The target is the HTH-type transcriptional regulator SutR from Comamonadaceae.

Target sequence: MNAFVEDFGVAVRQLREAHGWSQEQLAERSDLNRSYVGEVERGRVIPSIVTAHKLATALEINIVHLLSRCEQLGQSRLARRINLAAIAC

Starting nanobody, numbered sequentially along the chain: QVQLQESGGGLVQPGGSLRLSCAASGFTVSDFLMGWFRQAPGKEREFVAASIWKYGSTNYADSVKGRFTISTDNAKNTVYLQMNSLNSGDTAVYYCAAFDLDSSEPGGRYGYAYWGQGTQVTVSS

Structure prediction before any mutation:
């Protein structure tokens, strides 16, 4: 599965948990299936742009900010990987 | 440098009220998701309330809904938690936290990167 999709799932989960919501509550707020929200958070599905916008709206943030968090998570993941490679050499 | 400083904790009788304050520096509270959490002895830190003033929304844990109110004073860069009708189940250390929308660094619990020192609230019978 694409690492960006996994980072998107982590960003959604972090924001949901920061709001104190269950996956069921986020699903209700975003008009999505609860099982699907779970799969998005685990990086098991690739959401459409429309779905990503629904999630951002439900999480009460701008879609640009949600995607910026995805990229920042990816940059942090890459930095950790480079650091581990330096140790292993 | 982001800093959060809680105040307003103390000892209160059941049914009483307290207002907690969280003074912030190094960022503008209206742009962050601001949260309140609590941790009772021997228990895990749990969500209490959160708001983002920019989007005008709030959320509360079911156990405090209707009794607690989160609010923001942007002029003082301060977030408040008004706690009414307190009971012994509300006894805990209360923490203010800030979620930086532009940061991807692994934060503490719930993704919040910045945490205050905590303020003790004790409801004695």

All structures and changes in binding described here come from computation, not measurement.

## Trial 1

The binder receives S57K in CDR2, with F99W and D102L in CDR3. The starting design has no reliable placement on the target, so the old residues have no assignable contacts. The variant is predicted to destabilize binding and is set aside. It too lacks a dependable pose, leaving no contacts to explain the result.

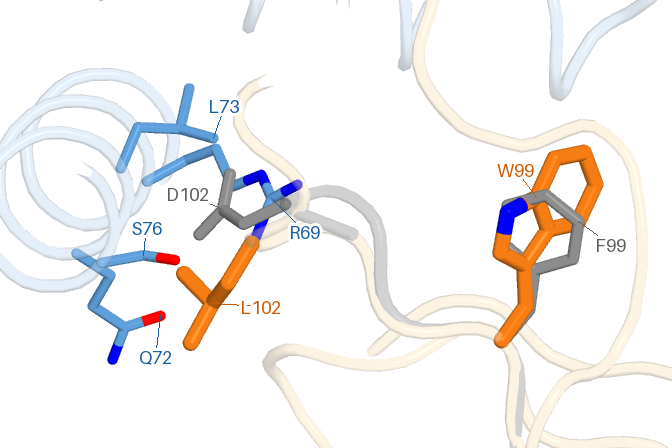
F99W and D102L near target Arg69, Gln72, Leu73 and Ser76, with the old binder overlaid on the new pose (old side chains gray, new ones orange, target residues blue). Here and below, any dashes link polar atoms that lie close in one sampled model; the text counts only contacts that most of the models share.

## Trial 2

K54E reverses a charge in CDR2, while D102E and S103N lengthen side chains in CDR3. None of the old residues has a known partner. Against the starting design, this variant is predicted to bind worse. Its placement remains uncertain, so the loss cannot be traced to the added negative charge or any other feature.

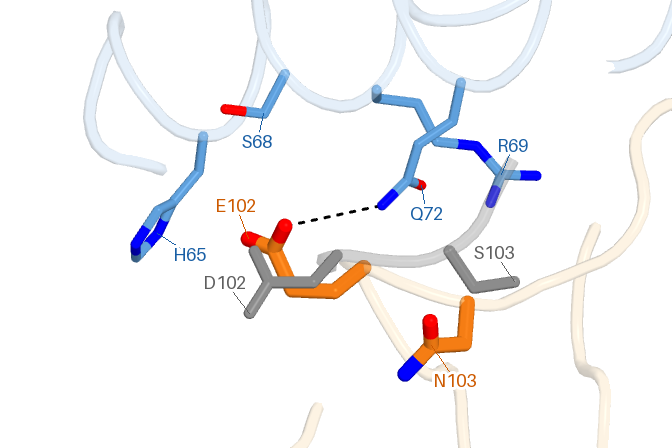
D102E and S103N near target His65, Ser68, Arg69 and Gln72.

## Trial 3

Y55W in CDR2 joins S103H and Y112S in CDR3, again at positions without established contacts. Given these swaps, the binder will likely bind the target less well. Redistributing aromatic rings between the loops yields no credible interface, and the starting design stays.

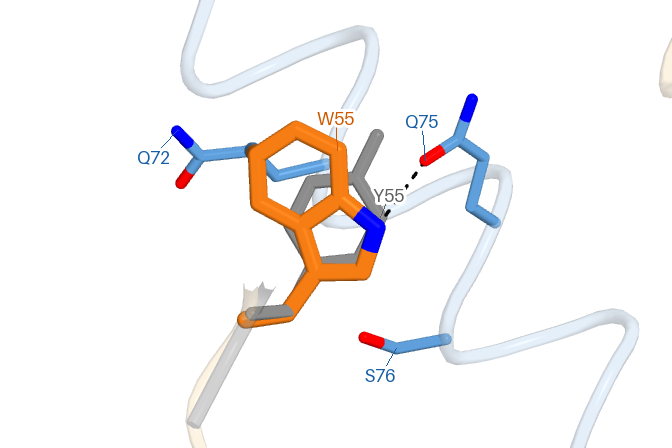
Y55W near target Gln72, Gln75 and Ser76, with the old binder overlaid on the new pose.

## Trial 4

D102S, S103W and Y110P all replace CDR3 residues whose partners are unknown. With these swaps, the modelled interaction is undermined. Proline restricts the backbone and tryptophan adds bulk, but without a trustworthy pose neither can be blamed.

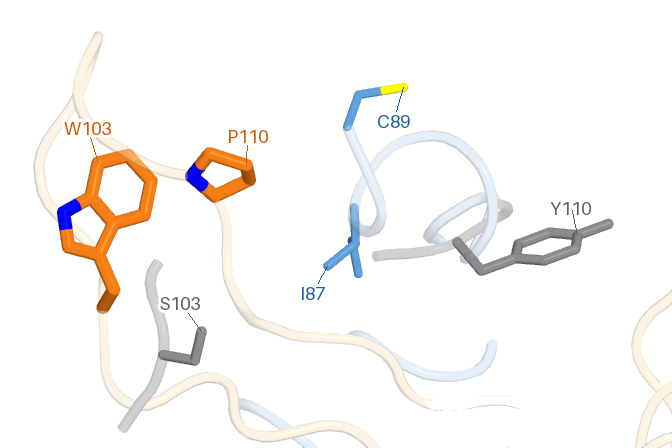
Y110P and S103W near target Ile87 and Cys89, with the old binder overlaid on the new pose.

## Trial 5

Y55W returns, now with N59H in CDR2 and Y112L in CDR3, none of them replacing a defined contact. Grafting these onto the starting design loosens its predicted grip. The binder still finds no clear site, and the cause is unresolved.

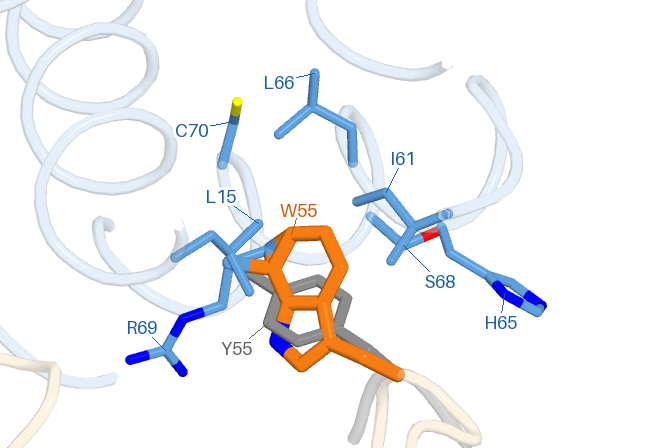
Y55W near target Leu15, Ile61, His65, Leu66, Ser68, Arg69 and Cys70, with the old binder overlaid on the new pose.

## Trial 6

A50G removes a methyl group in CDR2, and F99H and D102Q place neutral polar side chains in CDR3. What the old residues touch is undetermined. The computed effect on binding is destabilizing. No reliable complex emerges to show why, and the swaps are dropped.

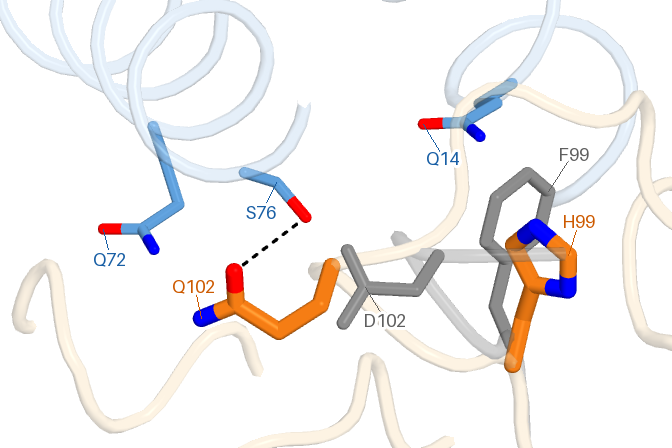
D102Q and F99H near target Gln14, Gln72 and Ser76, with the old binder overlaid on the new pose.

## Trial 7

S57R adds a positive charge to CDR2, while in CDR3 F99Y adds a hydroxyl and D102N removes a negative charge. The original residues have no settled partners. Compared with the starting design, the variant is expected to bind worse. Its greater positive charge comes with no dependable pose.

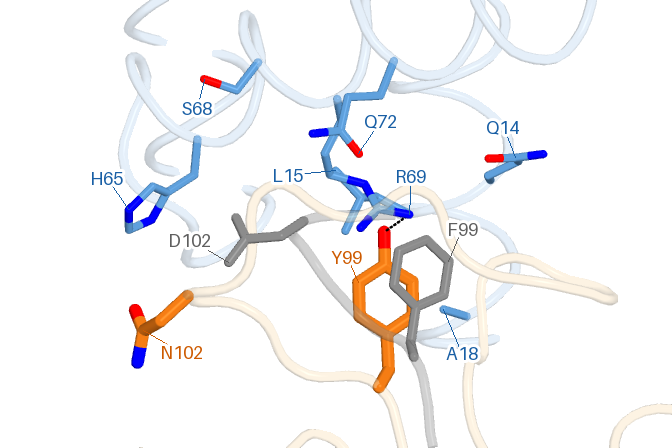
F99Y and D102N near target Gln14, Leu15, Ala18, His65, Ser68, Arg69 and Gln72.

## Trial 8

Y55I in CDR2, with S103Y and Y110F in CDR3, makes the loops more hydrophobic at positions with no assigned contacts. A binder carrying these swaps is predicted to bind more weakly. Its position stays doubtful, which suggests that extra nonpolar surface alone does not define a binding site.

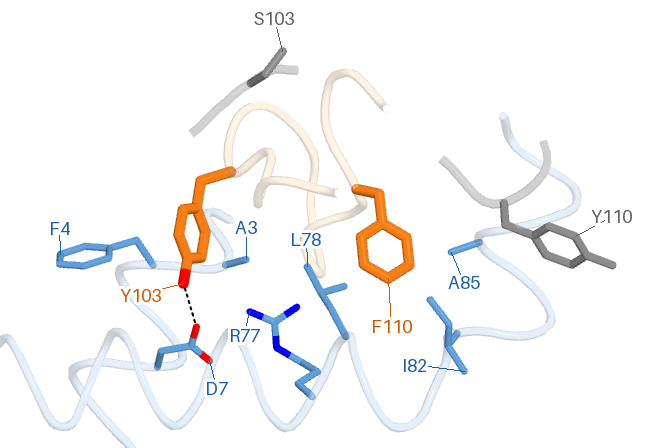
S103Y and Y110F near target Ala3, Phe4, Asp7, Arg77, Leu78, Ile82 and Ala85, with the old binder overlaid on the new pose.

## Trial 9

I52Y in CDR2 is combined with D100T and Y112F in CDR3, where the old contacts are likewise unknown. These swaps weaken the computed interaction. There is no reliable interface to interpret, and the starting design remains the best design so far.

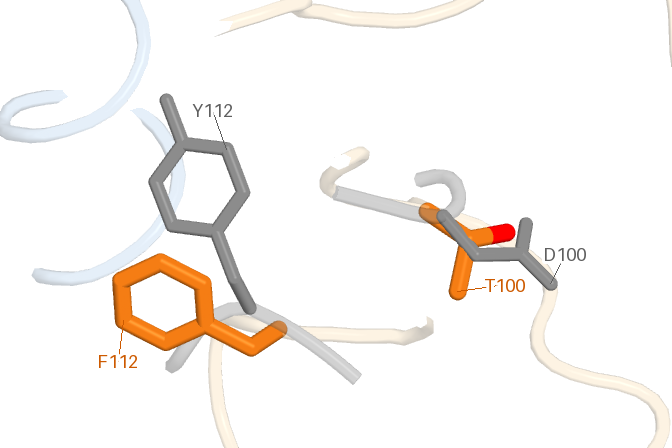
Y112F and D100T, with the old binder overlaid on the new pose and no target residue close enough to draw.

## Trial 10

I52N makes a CDR2 position polar, while L101W and G111N enlarge side chains in CDR3. None of the old residues has an identifiable partner. Adding these swaps greatly improves the predicted grip, and the variant becomes the best design so far.

The binder now has a well-defined pose. Its Asn52 lies against target Glu60 and hydrogen-bonds to it, its Trp101 rests on target Leu15 and Ile61, and its Asn111 meets target Gln14. The chemistry is plausible: an amide can donate a hydrogen bond where isoleucine cannot, and a broad indole ring can cover neighboring aliphatic side chains. Because the swaps arrive together, their separate contributions are unknown.

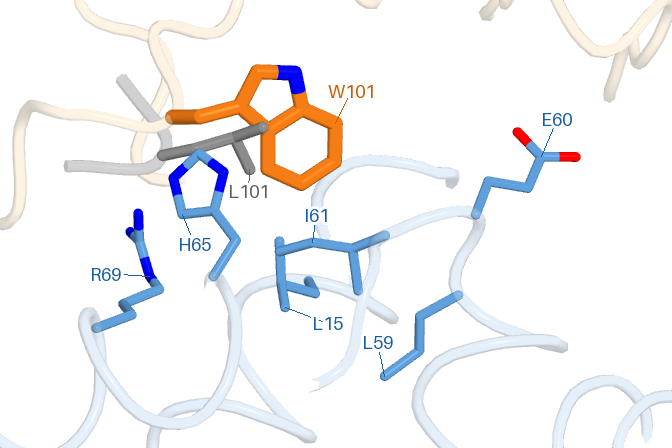
L101W near target Leu15, Leu59, Glu60, Ile61, His65 and Arg69.

## Trial 11

The swaps are S57G, W101N and Y110F. In the best design so far, binder Ser57 hydrogen-bonds to target Glu60, Trp101 covers target Leu15 and Ile61, and Tyr110 only grazes target Gln14 and Ala18. The change is predicted to be strongly destabilizing for binding and is rejected.

The defined pose disappears. Glycine has no hydroxyl to offer Glu60, and asparagine is small and polar for a hydrophobic patch. Either loss could account for the result, and a role for Y110F cannot be excluded.

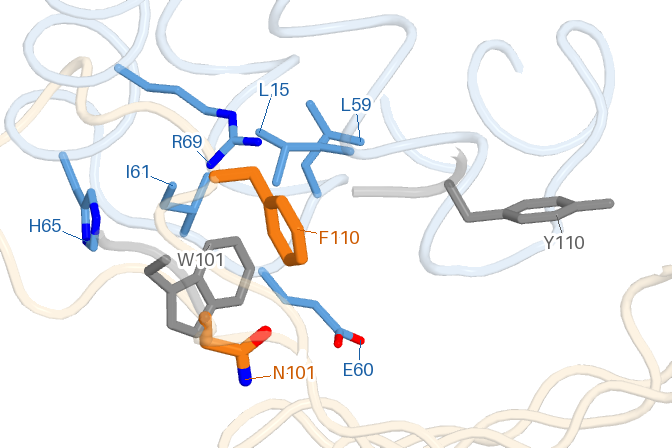
W101N and Y110F near target Leu15, Leu59, Glu60, Ile61, His65 and Arg69, with the variant overlaid on the earlier design's pose.

## Trial 12

This trial makes N59G, S104R and Y112V. Binder Asn59 hydrogen-bonds to the backbone of target His19 and Gly20 and leans on Trp21. Binder Tyr112 sits against target Ala18 and hydrogen-bonds to its backbone, while Ser104 merely brushes target Gln72 and Ser76. Relative to the best design so far, predicted binding is far worse.

The variant cannot be placed reliably and is discarded. Glycine and valine have no side-chain hydrogen-bonding groups, so the binder probably loses its hold on the end of the target helix and the following loop. The bulky, charged Arg104 may also contribute.

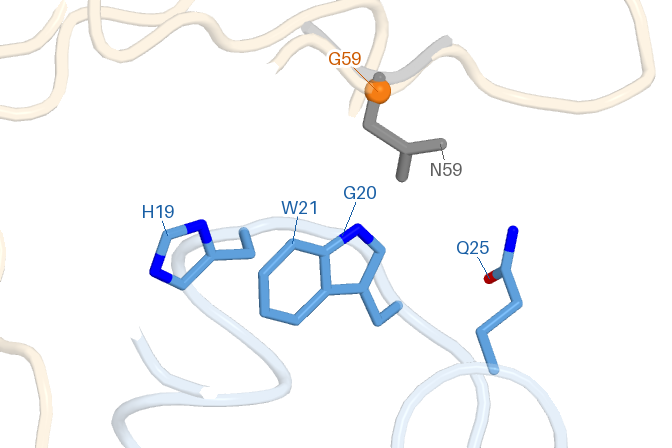
N59G near target His19, Gly20, Trp21 and Gln25, with the variant overlaid on the earlier design's pose.

## Trial 13

N52L and W101I are combined with Y110F. Binder Asn52 hydrogen-bonds to target Glu60, Trp101 lies on target Leu15 and Ile61, and Tyr110 is at the fringe of the interface. With these swaps, the binder is expected to bind much worse, and they are not kept.

No dependable pose survives. Leucine resembles asparagine in size but cannot hydrogen-bond through its side chain. At position 101, leucine, asparagine and isoleucine have all appeared only in designs without a clear pose, suggesting that ring area matters as well as hydrophobicity. Accompanying swaps keep this an inference.

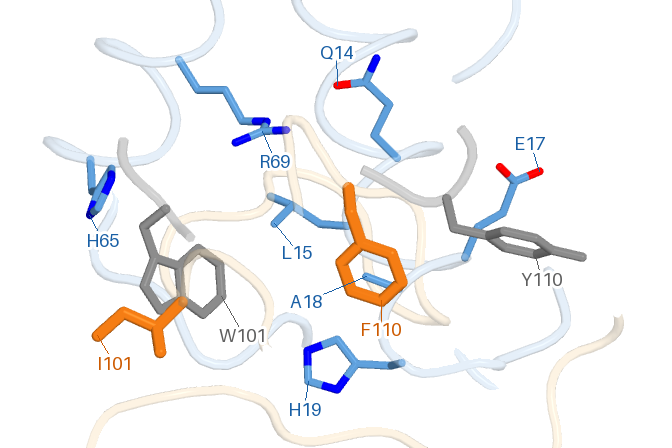
W101I and Y110F near target Gln14, Leu15, Glu17, Ala18, His19, His65 and Arg69, with the variant overlaid on the earlier design's pose.

## Trial 14

N59A and S104N revisit binder Asn59, which bonds to the backbone of target His19 and Gly20, and Ser104, which lightly touches target Gln72 and Ser76. The pair undermines the predicted interaction and is dropped.

The pose holds, but binder Ala59 only skims target His19, Gly20 and Trp21. Binder Asn104 gains a hydrogen bond with target Ser76 involving backbone atoms. That gain seems insufficient to offset the missing amide at position 59, a reading consistent with the glycine variant.

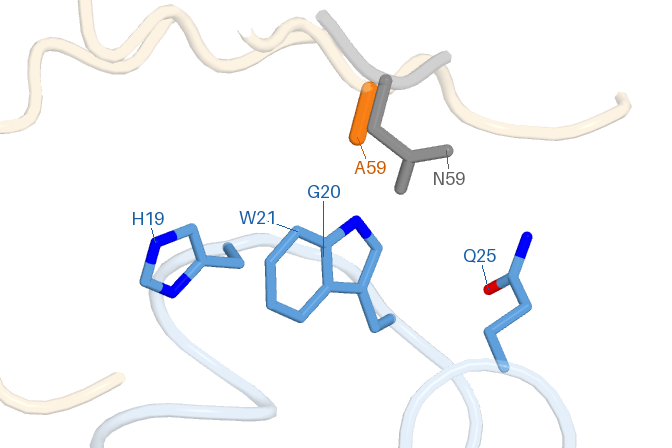
N59A near target His19, Gly20, Trp21 and Gln25.

## Trial 15

L33I in CDR1 accompanies Y55Q in CDR2. Binder Leu33 rests on target Ala18 and His19, and Tyr55 lies against target Glu60 while hydrogen-bonding to its backbone. Grafting the pair onto the best design so far loosens its modelled grip, so neither is retained.

Binder Ile33 keeps the same partners. Gln55 still touches target Glu60 but loses the hydrogen bond, and a new backbone hydrogen bond between binder Asp100 and target Arg69 apparently does not compensate. Losing the tyrosine is the more visible explanation, although isoleucine's different branching could also matter.

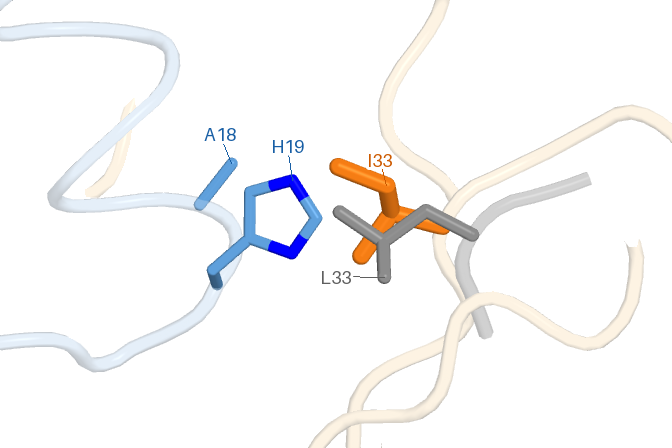
L33I near target Ala18 and His19.

## Trial 16

F99L and A113D both lie in CDR3. Binder Phe99 contacts target Leu15, Ala18 and Arg69, whereas Ala113 has no lasting contact. The pair is predicted to stabilize binding and is carried forward.

Binder Leu99 keeps only target Leu15, and Asp113 makes no steady contact. Elsewhere in the loop, binder Pro106 now settles against target Arg69, Gln72 and Leu73. The smaller residue at 99 may let CDR3 fit more closely along that helix, though an indirect effect of Asp113 is also possible. Unlike the aromatic replacements tried at 99 in the starting design, leucine is tested within an established interface, so those results are not directly comparable.

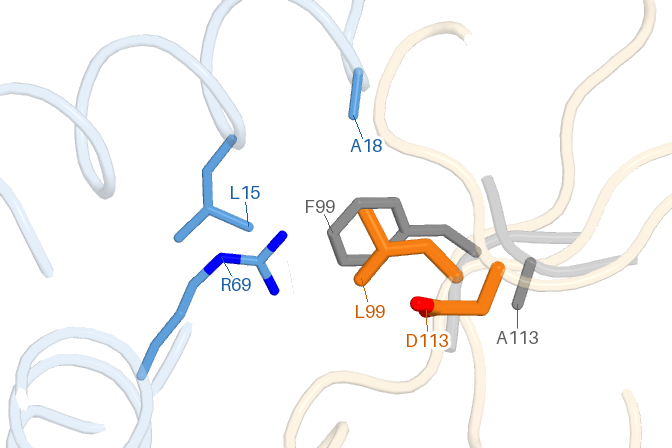
F99L and A113D, with target Leu15, Ala18 and Arg69.

## Trial 17

W53S in CDR2 joins D102T and Y110N in CDR3. Binder Trp53 and Tyr110 now have no persistent target contacts, and Asp102 only grazes target His65 and Ser68. Against the best design so far, the variant is predicted to bind better, and all three swaps are kept.

Binder Thr102 sits against target His65, while Ser53 and Asn110 make no steady contact. A short, branched, uncharged side chain may fit this helix surface better than aspartate. The earlier replacements at 102 all lacked a defined pose and so do not test that idea, and removing the aromatic rings could also help indirectly.

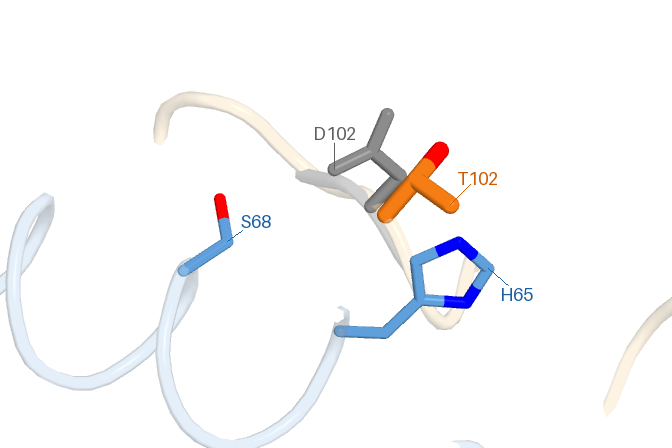
D102T near target His65 and Ser68.

## What the target wants from a binder

The best design overall carries I52N, W53S, F99L, L101W, D102T, Y110N, G111N and A113D. It has a confidently modelled interface and is predicted to bind far better than the starting design.

Final sequence: QVQLQESGGGLVQPGGSLRLSCAASGFTVSDFLMGWFRQAPGKEREFVAASNSKYGSTNYADSVKGRFTISTDNAKNTVYLQMNSLNSGDTAVYYCAALDWTSSEPGGRNNYDYWGQGTQVTVSS

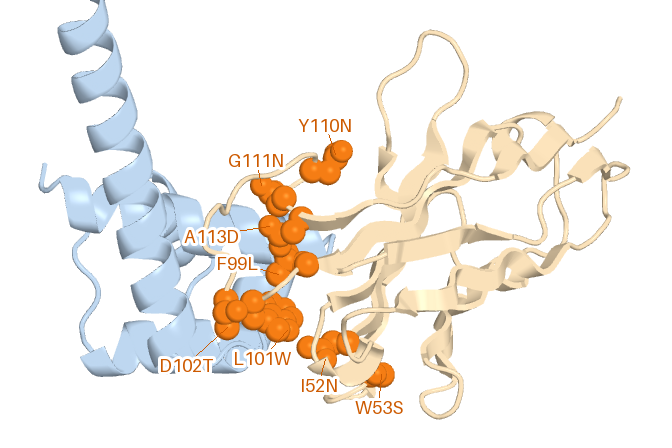
The final complex, with the target pale blue, the binder pale orange and side chains that differ from the start as orange spheres.

The predictions favor hydrophobic cover for target Leu15 and Ile61, supplied by a large aromatic at binder position 101, with Leu99 also on Leu15. Nearby, compact binder residues suit the target helix, with Thr102 on His65 and Pro106 on Arg69, Gln72 and Leu73.

Around this core, they favor neutral hydrogen-bonding side chains. Binder Asn52 and Ser57 bond to target Glu60, against which Tyr55 rests, though without its earlier hydrogen bond. Binder Asn59 bonds to the backbone of target His19 and Gly20 and touches Trp21. Tyr112 bonds to the backbone of target Ala18, and Asn111 now bonds to target Glu17 and the backbone of Gln14. Binder Leu33, Ala50 and framework Phe47 add nonpolar packing around target His19.

The predictions disfavor variants that shrink Trp101, replace Tyr55, or strip the hydrogen-bonding groups from binder positions 52, 57, 59 and 112. Since every trial combines swaps, these preferences are better supported as a pattern than at any single position.